# Changing a minibinder against a CsoR family transcriptional regulator

Target, a CsoR family transcriptional regulator: MEPVVEQSGNTEEHEACQRTSHHSEKMKNNLITRLNRIEGQIRGIKGMIDRDVYCDNILNQIAAVQSALNSVGRLLLEGHMKSCVIERIQEGDNEVIDELLKTMNKLMK

Starting binder, 93 residues: NRKRRRQKRKIRKLMRFLEKNGTDAKKWSKKQLREAKRLAEEAQEAGEELLKEVEEAEEEGEDVDEEELEEDYFYAKMGILLAIIAFILLKRA

Backbone model:
């Protein structure tokens, strides 16, 4: 029977990057609050469409939602980076780098 | 504004290098190693300069689009991070 040595070495590094308890709660609450506001904005857009509001006004509101969602994404990425990504990169985890680059392209147009 | 846009472009050059050439620096050619070093140095300087410019614009406050400043802060932080990543990869190559 093989011991659990392999699990502890790699699993701990991976879990450490995802274990941000106290900062995660503050971040989680902030993100949820921002998303709740975005939900209200989207409901407003649906109402504007239903009432045949002038297209430019609707498009302006859509742009505001897009900007708000981008801000949520940037906060998520900053929190993730502050927690542990540098450590994983230092240890040669190339998958973290590839995932990071894909995420940055989505958020840094 | 235009100066900040130029700095963001330098940061994007490093991003494109990593996307095109991959992140396994042991597989990079000597030419790629030299280019990565140059791009990392440029991105780090651009990120630091962008942070300075955003902080100065924030202090002025009057003609400042807060959303644009938030984006520029993000760009600067990510640019410096990318430079650090590139230097780590270069050290392992």
């Amino acid at each position: 029977m093989e011991p659990v040595v392999e699990q502890s070495g790699n699993t701990e590094e991976h879990e450490a990057c995802q274990r941000t308890s106290h900062h995660s709660e503050k971040m989680k609450n902030n993100l949820i609050t921002r998303l709740n506001r975005i939900e209200g904005q989207i409901r407003g857009i649906k109402g504007m469409i239903d009432r045949d509001v002038y297209c430019d006004n609707i498009l302006n509101q859509i742009a505001a939602v897009q900007s708000a969602l981008n801000s949520v994404g940037r906060l998520l990425l900053e929190g993730h980076m502050k927690s542990c990504v540098i450590e994983r990169i230092q240890e040669g985890d190339n998958e973290v780098i590839d995932e990071l680059l894909k995420t940055m392209n989505k958020l840094m147009k | 504004n235009r100066k900040r846009r130029r700095q963001k472009r330098k940061i994007r050059k490093l991003m494109r290098f990593l996307e095109k050439n991959g992140t396994d620096a042991k597989k990079w050619s000597k030419k790629q190693l030299r280019e990565a070093k140059r791009l990392a140095e440029e991105a780090q300087e651009a990120g630091e300069e962008l942070l300075k410019e955003v902080e100065e614009a924030e202090e002025e406050g009057e003609d400042v689009d807060e959303e644009e400043l938030e984006e520029d802060y993000f760009y600067a932080k990510m640019g410096i991070l990318l430079a650090i990543i590139a230097f780590i990869l270069l050290k392992r190559a």

The site lay along the target's C-terminal helices. Its hydrophobic surface included Leu77, Met81, Ile89, Ile97, Leu101, Met104 and the loop residue Met108, alongside polar residues such as Ser71, Arg74, Glu78 and Asn105. The binder laid helix 3 across this surface through Phe74, Met78, Leu81, Leu82, Ile85, Ile88 and Leu89, while helix 1 contributed Arg12, Met15, Leu18 and Glu19.

Every structure and every effect on binding described here came from computation, not experiment. Each candidate was compared with the parent sequence, the best design up to that point.

## Candidate 1: Leu81→Ala

Leu81→Ala left predicted binding about the same. The leucine, on binder helix 3, had rested against target Met81, which alanine could only graze. That packing apparently contributed little, and the parent sequence was kept.

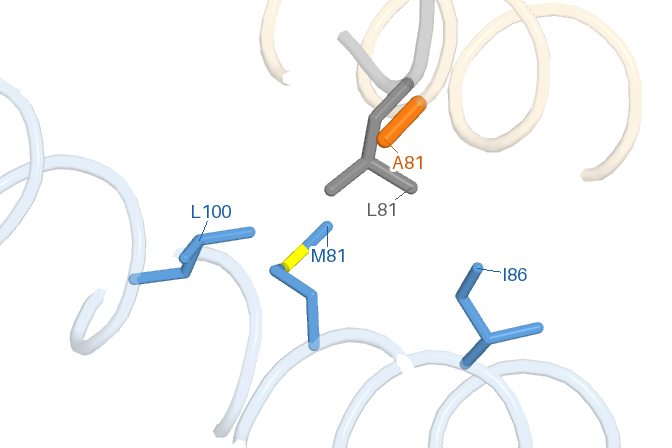
Leu81→Ala, with the old side chain in gray, the new one in orange and target Met81, Ile86 and Leu100 in blue. The close-ups each come from a single predicted structure, whose polar contacts are dashed; the discussion ignores those that don't recur across predictions.

## Candidate 2: Phe74→Tyr

With Phe74→Tyr, the binder was predicted to bind more weakly. The helix 3 phenylalanine had nestled among target Arg74, Leu77, Leu107 and Met108. An added hydroxyl may be costly to bury in such nonpolar surroundings, but the candidate could not be placed reliably enough to check.

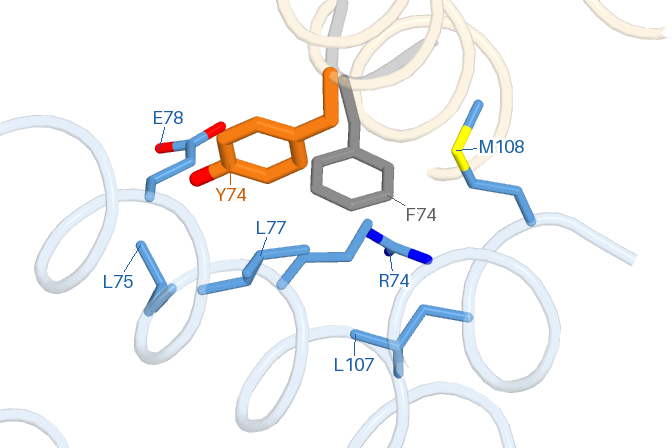
Phe74→Tyr, laid onto the parent's pose, among target Arg74, Leu77, Leu107 and Met108.

## Candidate 3: Glu71→Met/Phe74→His

Glu71→Met/Phe74→His was expected neither to help nor to hurt. Binder position 71 traded a salt bridge with target Arg74 for packing against Leu107, while the smaller, more polar histidine only brushed target Glu78 and Leu107. The binder shifted, bringing its Met78 against target Leu100 and Thr103. The new packing may have offset what the phenyl ring had supplied.

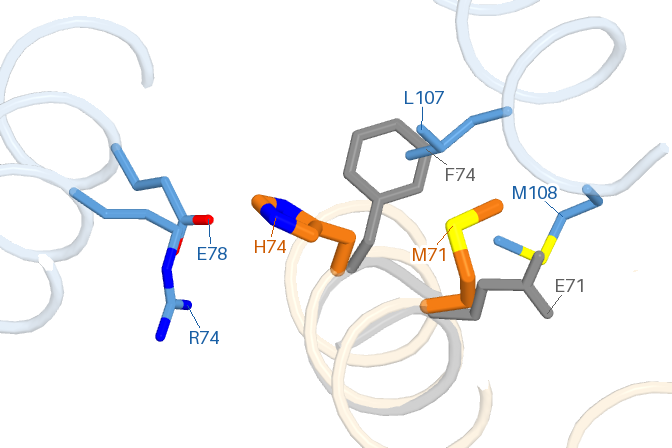
Glu71→Met/Phe74→His near target Arg74, Glu78, Leu107 and Met108, with the old binder laid onto the new pose.

## Candidate 4: Thr23→Ser/Leu81→Ala

Predicted binding held steady with Thr23→Ser/Leu81→Ala. In the binder loop after helix 1, serine, which shares threonine's hydroxyl, preserved the hydrogen bond to target Asp98 and the contact with Ile97. Alanine again scarcely reached target Met81.

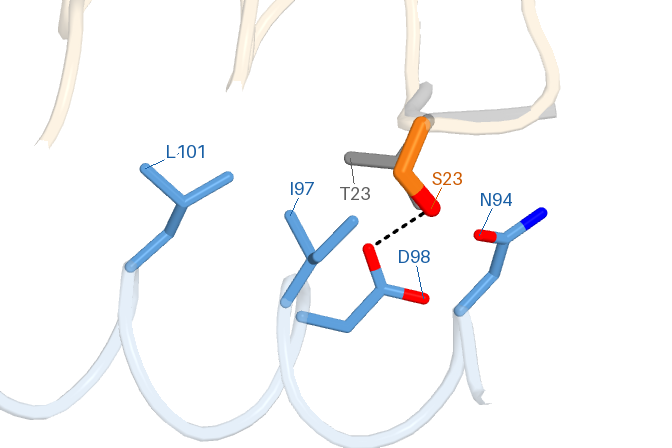
Thr23→Ser beside target Asn94, Ile97, Asp98 and Leu101.

## Candidate 5: Leu18→Ile/Leu82→Phe

The Leu18→Ile/Leu82→Phe candidate was predicted to bind about as well as the parent sequence. Isoleucine loosened helix 1's contact with target Leu101, whereas the larger phenylalanine reached target Leu100 and Leu101 as well as Met104. Binder Glu19 lost its hydrogen bond to target Asn105. Gains and losses may have cancelled.

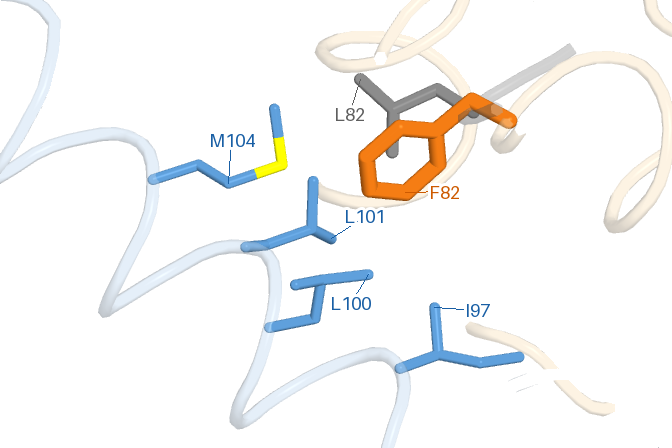
Leu82→Phe with target Ile97, Leu100, Leu101 and Met104.

## Candidate 6: Leu81→Ala/Arg92→Phe

Leu81→Ala/Arg92→Phe was expected to hurt binding. Arg92, at the end of binder helix 3, had hydrogen-bonded to the backbone of target Ile89, which a phenyl ring cannot do. Since Leu81→Ala alone had been neutral, the phenylalanine was the likelier cause, although no dependable structure emerged.

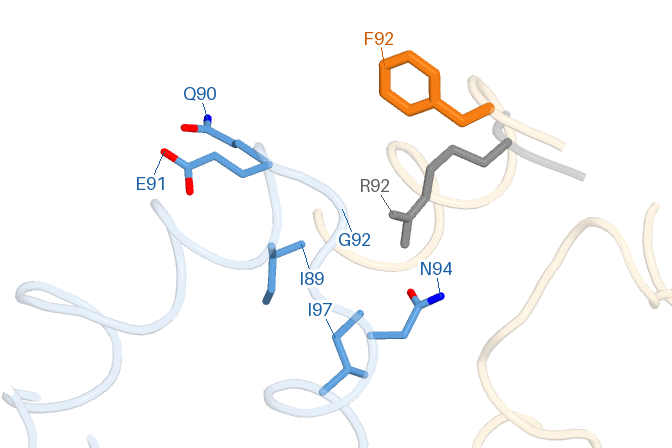
Arg92→Phe near target Ile89, Gln90, Glu91 and Gly92.

## Candidate 7: Leu81→Pro

Leu81→Pro made no appreciable difference to predicted binding. Proline still lay against target Met81, and binder Glu71 gained packing with target Arg74. Proline usually strains a helix, so this tolerance deserved caution. The starting design remained the parent sequence.

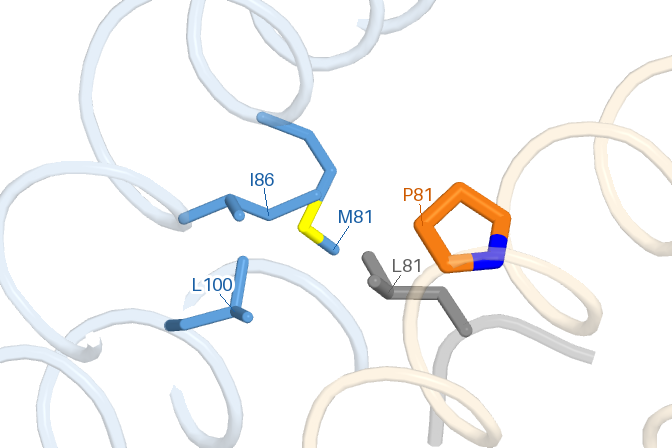
Leu81→Pro with target Met81, Ile86 and Leu100.

## Candidate 8: Thr23→Gly/Arg92→Lys

The binder carrying Thr23→Gly/Arg92→Lys was predicted to bind more tightly. Glycine gave up the loop's hydrogen bond to target Asp98 and only skimmed Asn94 and Ile97. Lysine moved the helix end's backbone hydrogen bond from target Ile89 to Gln90, and leaned against that residue too.

Binder Met78 exchanged target Met104 for Glu78, and binder Leu81 reached target Lys82. A more flexible loop and a different donor may have let helix 3 settle better, but neither change was tested alone. Both entered the parent sequence.

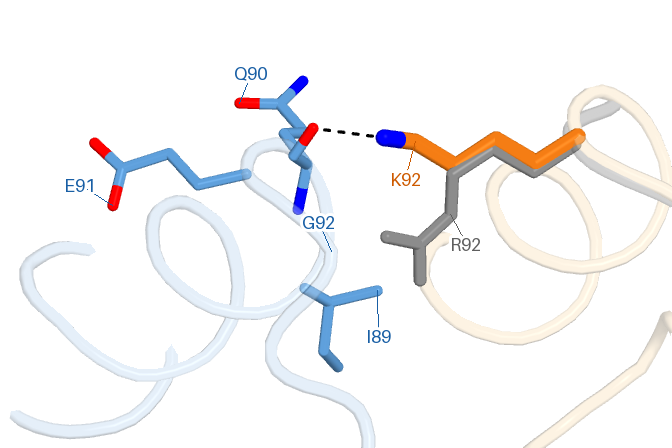
Arg92→Lys beside target Ile89 and Gln90, with the old binder laid onto the new pose.

## Candidate 9: Lys77→Arg

Lys77→Arg had essentially no effect on predicted binding and was not retained. This helix 3 position stayed against target Glu78 but lost its salt bridge to it, while binder Met78 regained target Met104. The ion pair therefore seemed dispensable.

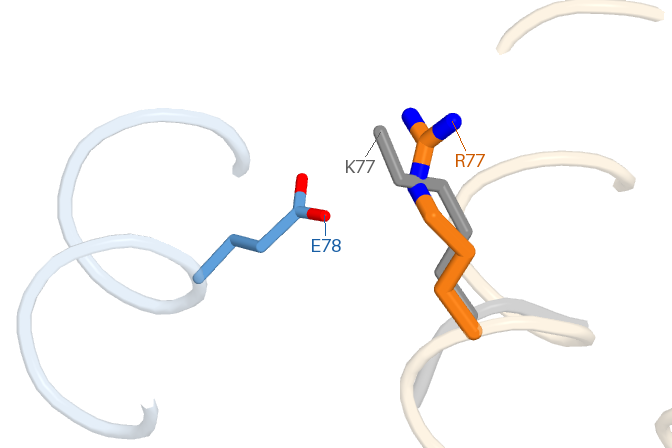
Lys77→Arg next to target Glu78.

## Candidate 10: Asp24→Leu/Lys92→Met

Weaker binding was predicted for Asp24→Leu/Lys92→Met. The binder's loop aspartate had made only glancing contact with target Asn94, whereas the lysine had bonded to the backbone of target Gln90. Methionine has similar reach but no side-chain donor, a plausible reason for the loss. Without a trustworthy pose or separate tests, the loop change could not be excluded.

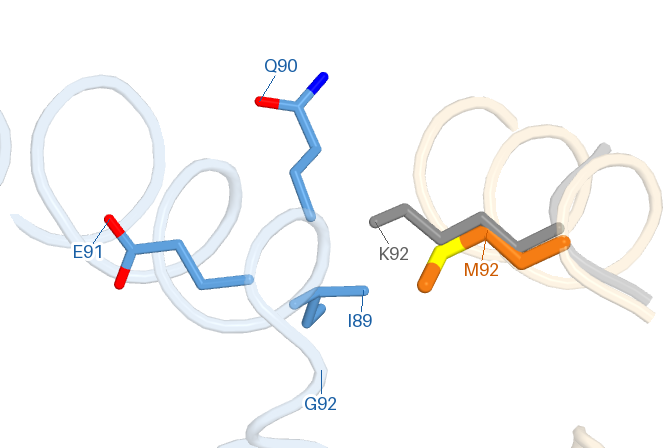
Lys92→Met near target Ile89, Gln90, Glu91 and Gly92.

## Candidate 11: Arg12→Phe/Ile84→Arg

Arg12→Phe/Ile84→Arg was expected to help greatly. Neither position had a persistent target contact in the parent sequence. Now Phe12 on helix 1 lay against target Met108, and Arg84 on helix 3 against target Ile86. Binder Ile88 also reached Ile86, and binder Phe74 and Met78 recovered target Leu77 and Met104, respectively.

Aromatic rings pair well with methionine, and arginine's long stem can cover a hydrophobic residue while its charge stays solvated. The pair probably extended the interface at both ends, though their shares were unknown. Both were carried forward.

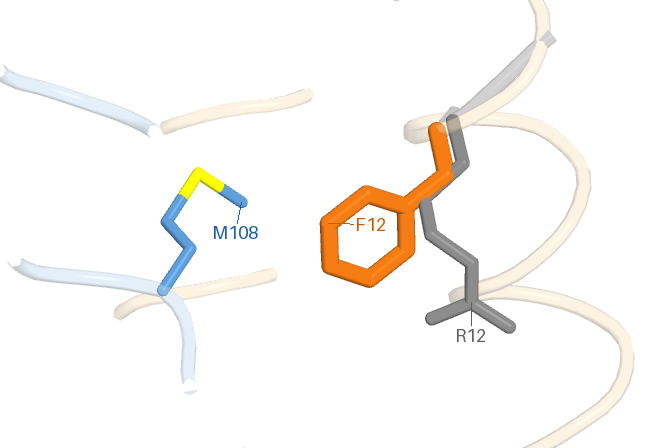
Arg12→Phe beside target Met108.

## Candidate 12: Ile11→Leu

With Ile11→Leu, the design was predicted to bind more tightly. On helix 1, isoleucine had hardly reached target Met108; leucine, branching farther from the backbone, settled against it. Binder Leu82 also gained target Met81, although binder Tyr75 lost its hydrogen bond to the Met108 backbone. As the two side chains are isomers, shape was the likely explanation. Leu11 joined the parent sequence.

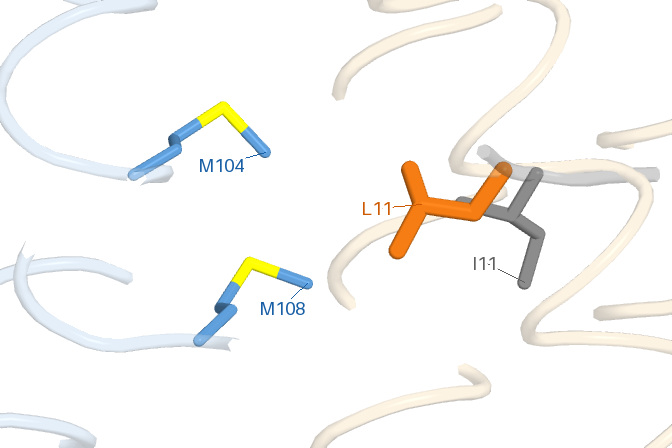
Ile11→Leu with target Met104 and Met108.

## Candidate 13: Lys26→Phe/Leu82→Phe

The Lys26→Phe/Leu82→Phe candidate was predicted to bind far more weakly. Binder loop position 26 had no lasting target contact in either form. Phe82 added target Leu100 and Leu101 to its neighbors, but binder Leu11 and Phe74 came away from target Met108, and binder Glu19 lost its bond to target Asn105. The bulky ring may have gained local contacts at the expense of more valuable ones.

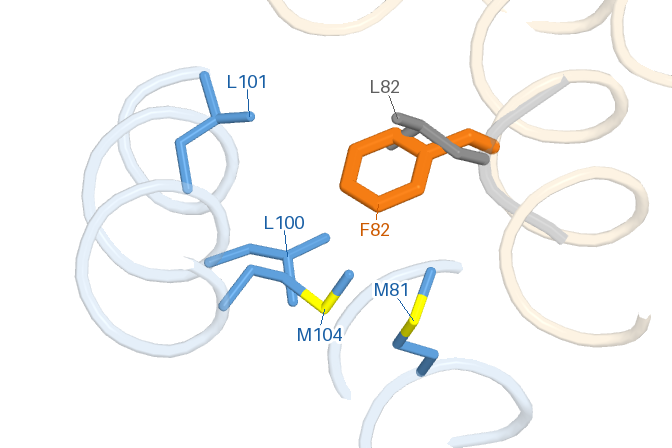
Leu82→Phe among target Met81, Leu100, Leu101 and Met104.

## Candidate 14: Leu82→Phe

On its own, Leu82→Phe was expected to hurt. The ring made the same contacts, and binder Leu11 and Phe74 again lost target Met108, tying that disruption to position 82. The milder decline suggested that Lys26→Phe had added harm, despite making no steady contact. A change tolerated in candidate 5, alongside Leu18→Ile, thus did not transfer to this parent sequence.

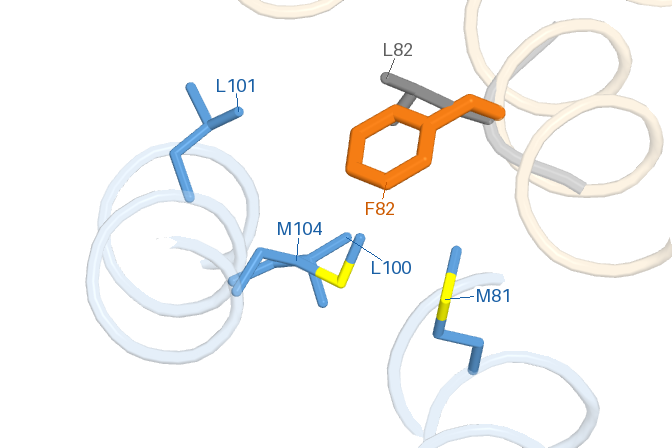
Leu82→Phe with target Met81, Leu100, Leu101 and Met104.

## Candidate 15: Leu11→Ile/Phe74→Trp

Much weaker binding was predicted for Leu11→Ile/Phe74→Trp. Returning to isoleucine removed position 11's contact with target Met108, undoing an earlier gain. Tryptophan kept target Arg74 and Met108 but missed Leu77, and binder Leu82 lost target Met81. The larger ring probably fitted poorly and compounded the reversion.

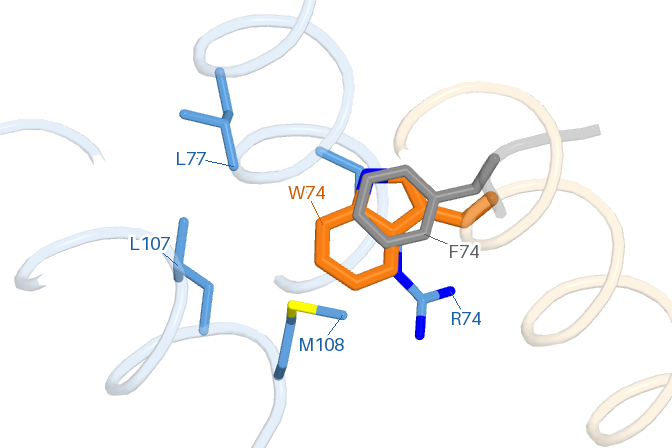
Phe74→Trp among target Arg74, Leu77, Leu107 and Met108.

## Candidate 16: Phe74→Leu/Lys92→Asp

Phe74→Leu/Lys92→Asp was expected to hurt severely. Leucine touched target Arg74 and Leu75 but left Leu77 and Met108. Aspartate, unable to donate a hydrogen bond to a backbone carbonyl, lost hold of target Gln90. Binder Glu70 meanwhile exchanged its bond to target Ser71 for a salt bridge with Arg34. Either change could have driven the decline.

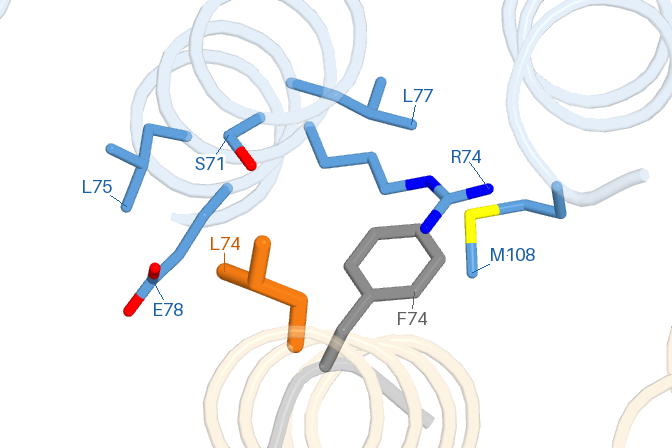
Phe74→Leu near target Arg74, Leu75, Leu77 and Met108.

## Candidate 17: Arg6→Lys/Lys77→Val

Arg6→Lys/Lys77→Val left predicted binding roughly where it was. Position 6 on helix 1 did not engage the target. Valine kept contact with target Glu78 and removed a positive charge near target Lys82, while binder Glu71 and Tyr73 formed polar links to target Arg74 and Glu78, respectively. Packing lost by binder Leu81 and Leu82 may have balanced these gains.

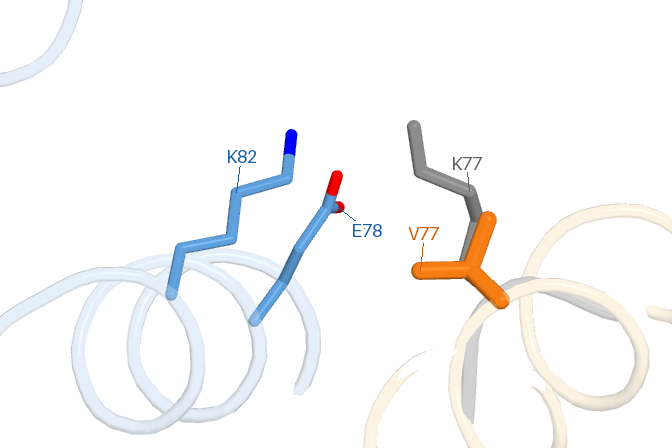
Lys77→Val beside target Glu78 and Lys82.

## Candidate 18: Glu66→Ile/Lys77→Val

No real change in binding was expected from Glu66→Ile/Lys77→Val. Position 66 on helix 3 had no stable target partner before or after. Valine again met target Glu78, with the same gains at binder Glu71 and Tyr73, while binder Glu70 lost its bond to target Ser71. Relieving the charge repulsion had brought no net benefit in either pairing.

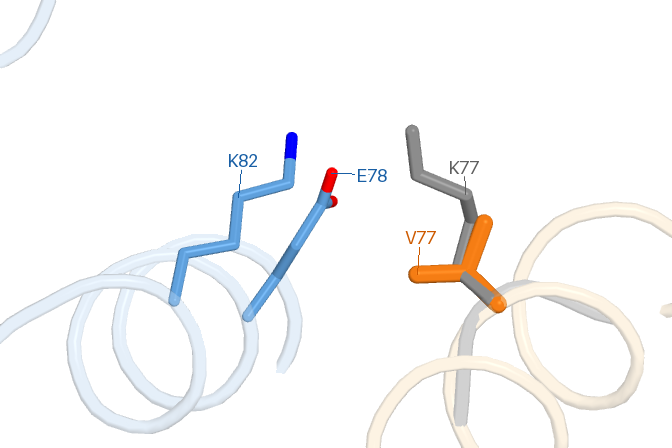
Lys77→Val with target Glu78 and Lys82.

## Candidate 19: Phe12→Trp/Leu81→Met

With Phe12→Trp/Leu81→Met, the binder was predicted to bind more weakly. Tryptophan still rested on target Met108. Methionine kept target Met81 and Lys82 but lost Glu78, and binder Ile88 parted from target Ile89. The earlier tolerance at position 81 cast some suspicion on the larger ring, but the contacts did not settle the cause.

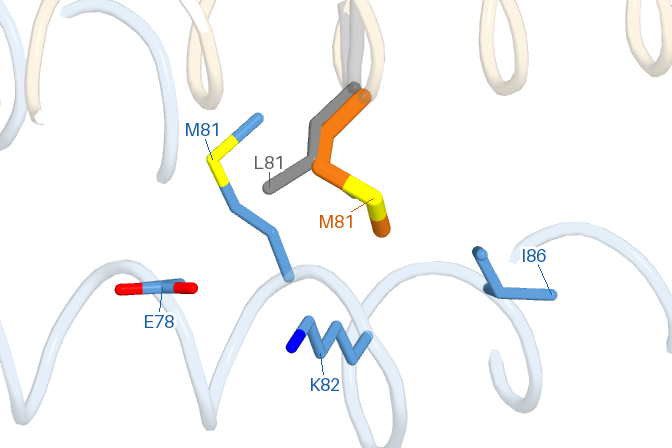
Leu81→Met near target Glu78, Met81, Lys82 and Ile86.

## The final design

The best design was candidate 12: NRKRRRQKRKLFKLMRFLEKNGGDAKKWSKKQLREAKRLAEEAQEAGEELLKEVEEAEEEGEDVDEEELEEDYFYAKMGILLARIAFILLKKA

It carried Ile11→Leu/Arg12→Phe/Thr23→Gly/Ile84→Arg/Arg92→Lys and was predicted to bind far more tightly than the starting binder, with a confidently modelled interface.

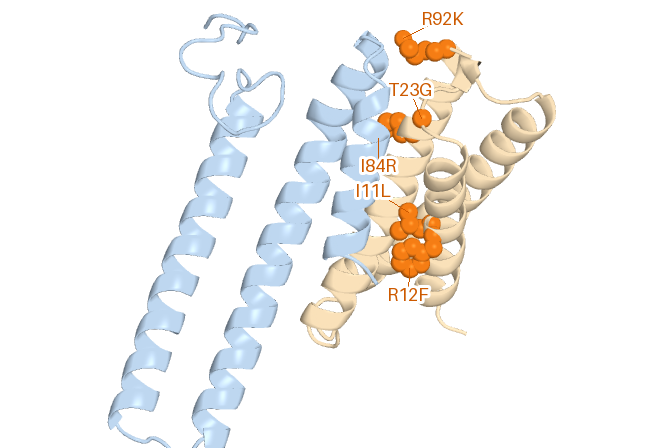
The final complex, with the target in pale blue, the binder in pale orange and side chains that differ from the start as orange spheres.

## What this target wants from a binder

The predictions favored surrounding target Met108 with well-fitted nonpolar and aromatic side chains: binder Leu11, Phe12 and Met15 from helix 1, and Phe74, Tyr75 and Met78 from helix 3. Binder Leu82, Ile85, Ile88 and Leu89 continued the hydrophobic stripe over target Met81, Met104, Ile89 and Ile97. Toward the helix end, the favored design had a long side chain, Arg84, reaching target Ile86 and a donor, Lys92, for the backbone of target Gln90. Like Phe12 and Gly23, these showed their benefit only in paired changes.

The predictions did not reward bulk for its own sake. Phenylalanine at binder position 82 hurt in the improved design, and candidates with tryptophan at 12 or 74 fared worse. So did those with tyrosine or leucine at 74, or without a donor at 92; histidine at 74 broke even alongside Glu71→Met in a shifted pose. Binder positions 77 and 81 accepted several side chains without gain. Overall, the predictions favored adding contacts at the edges of the site while preserving the packing around target Met108.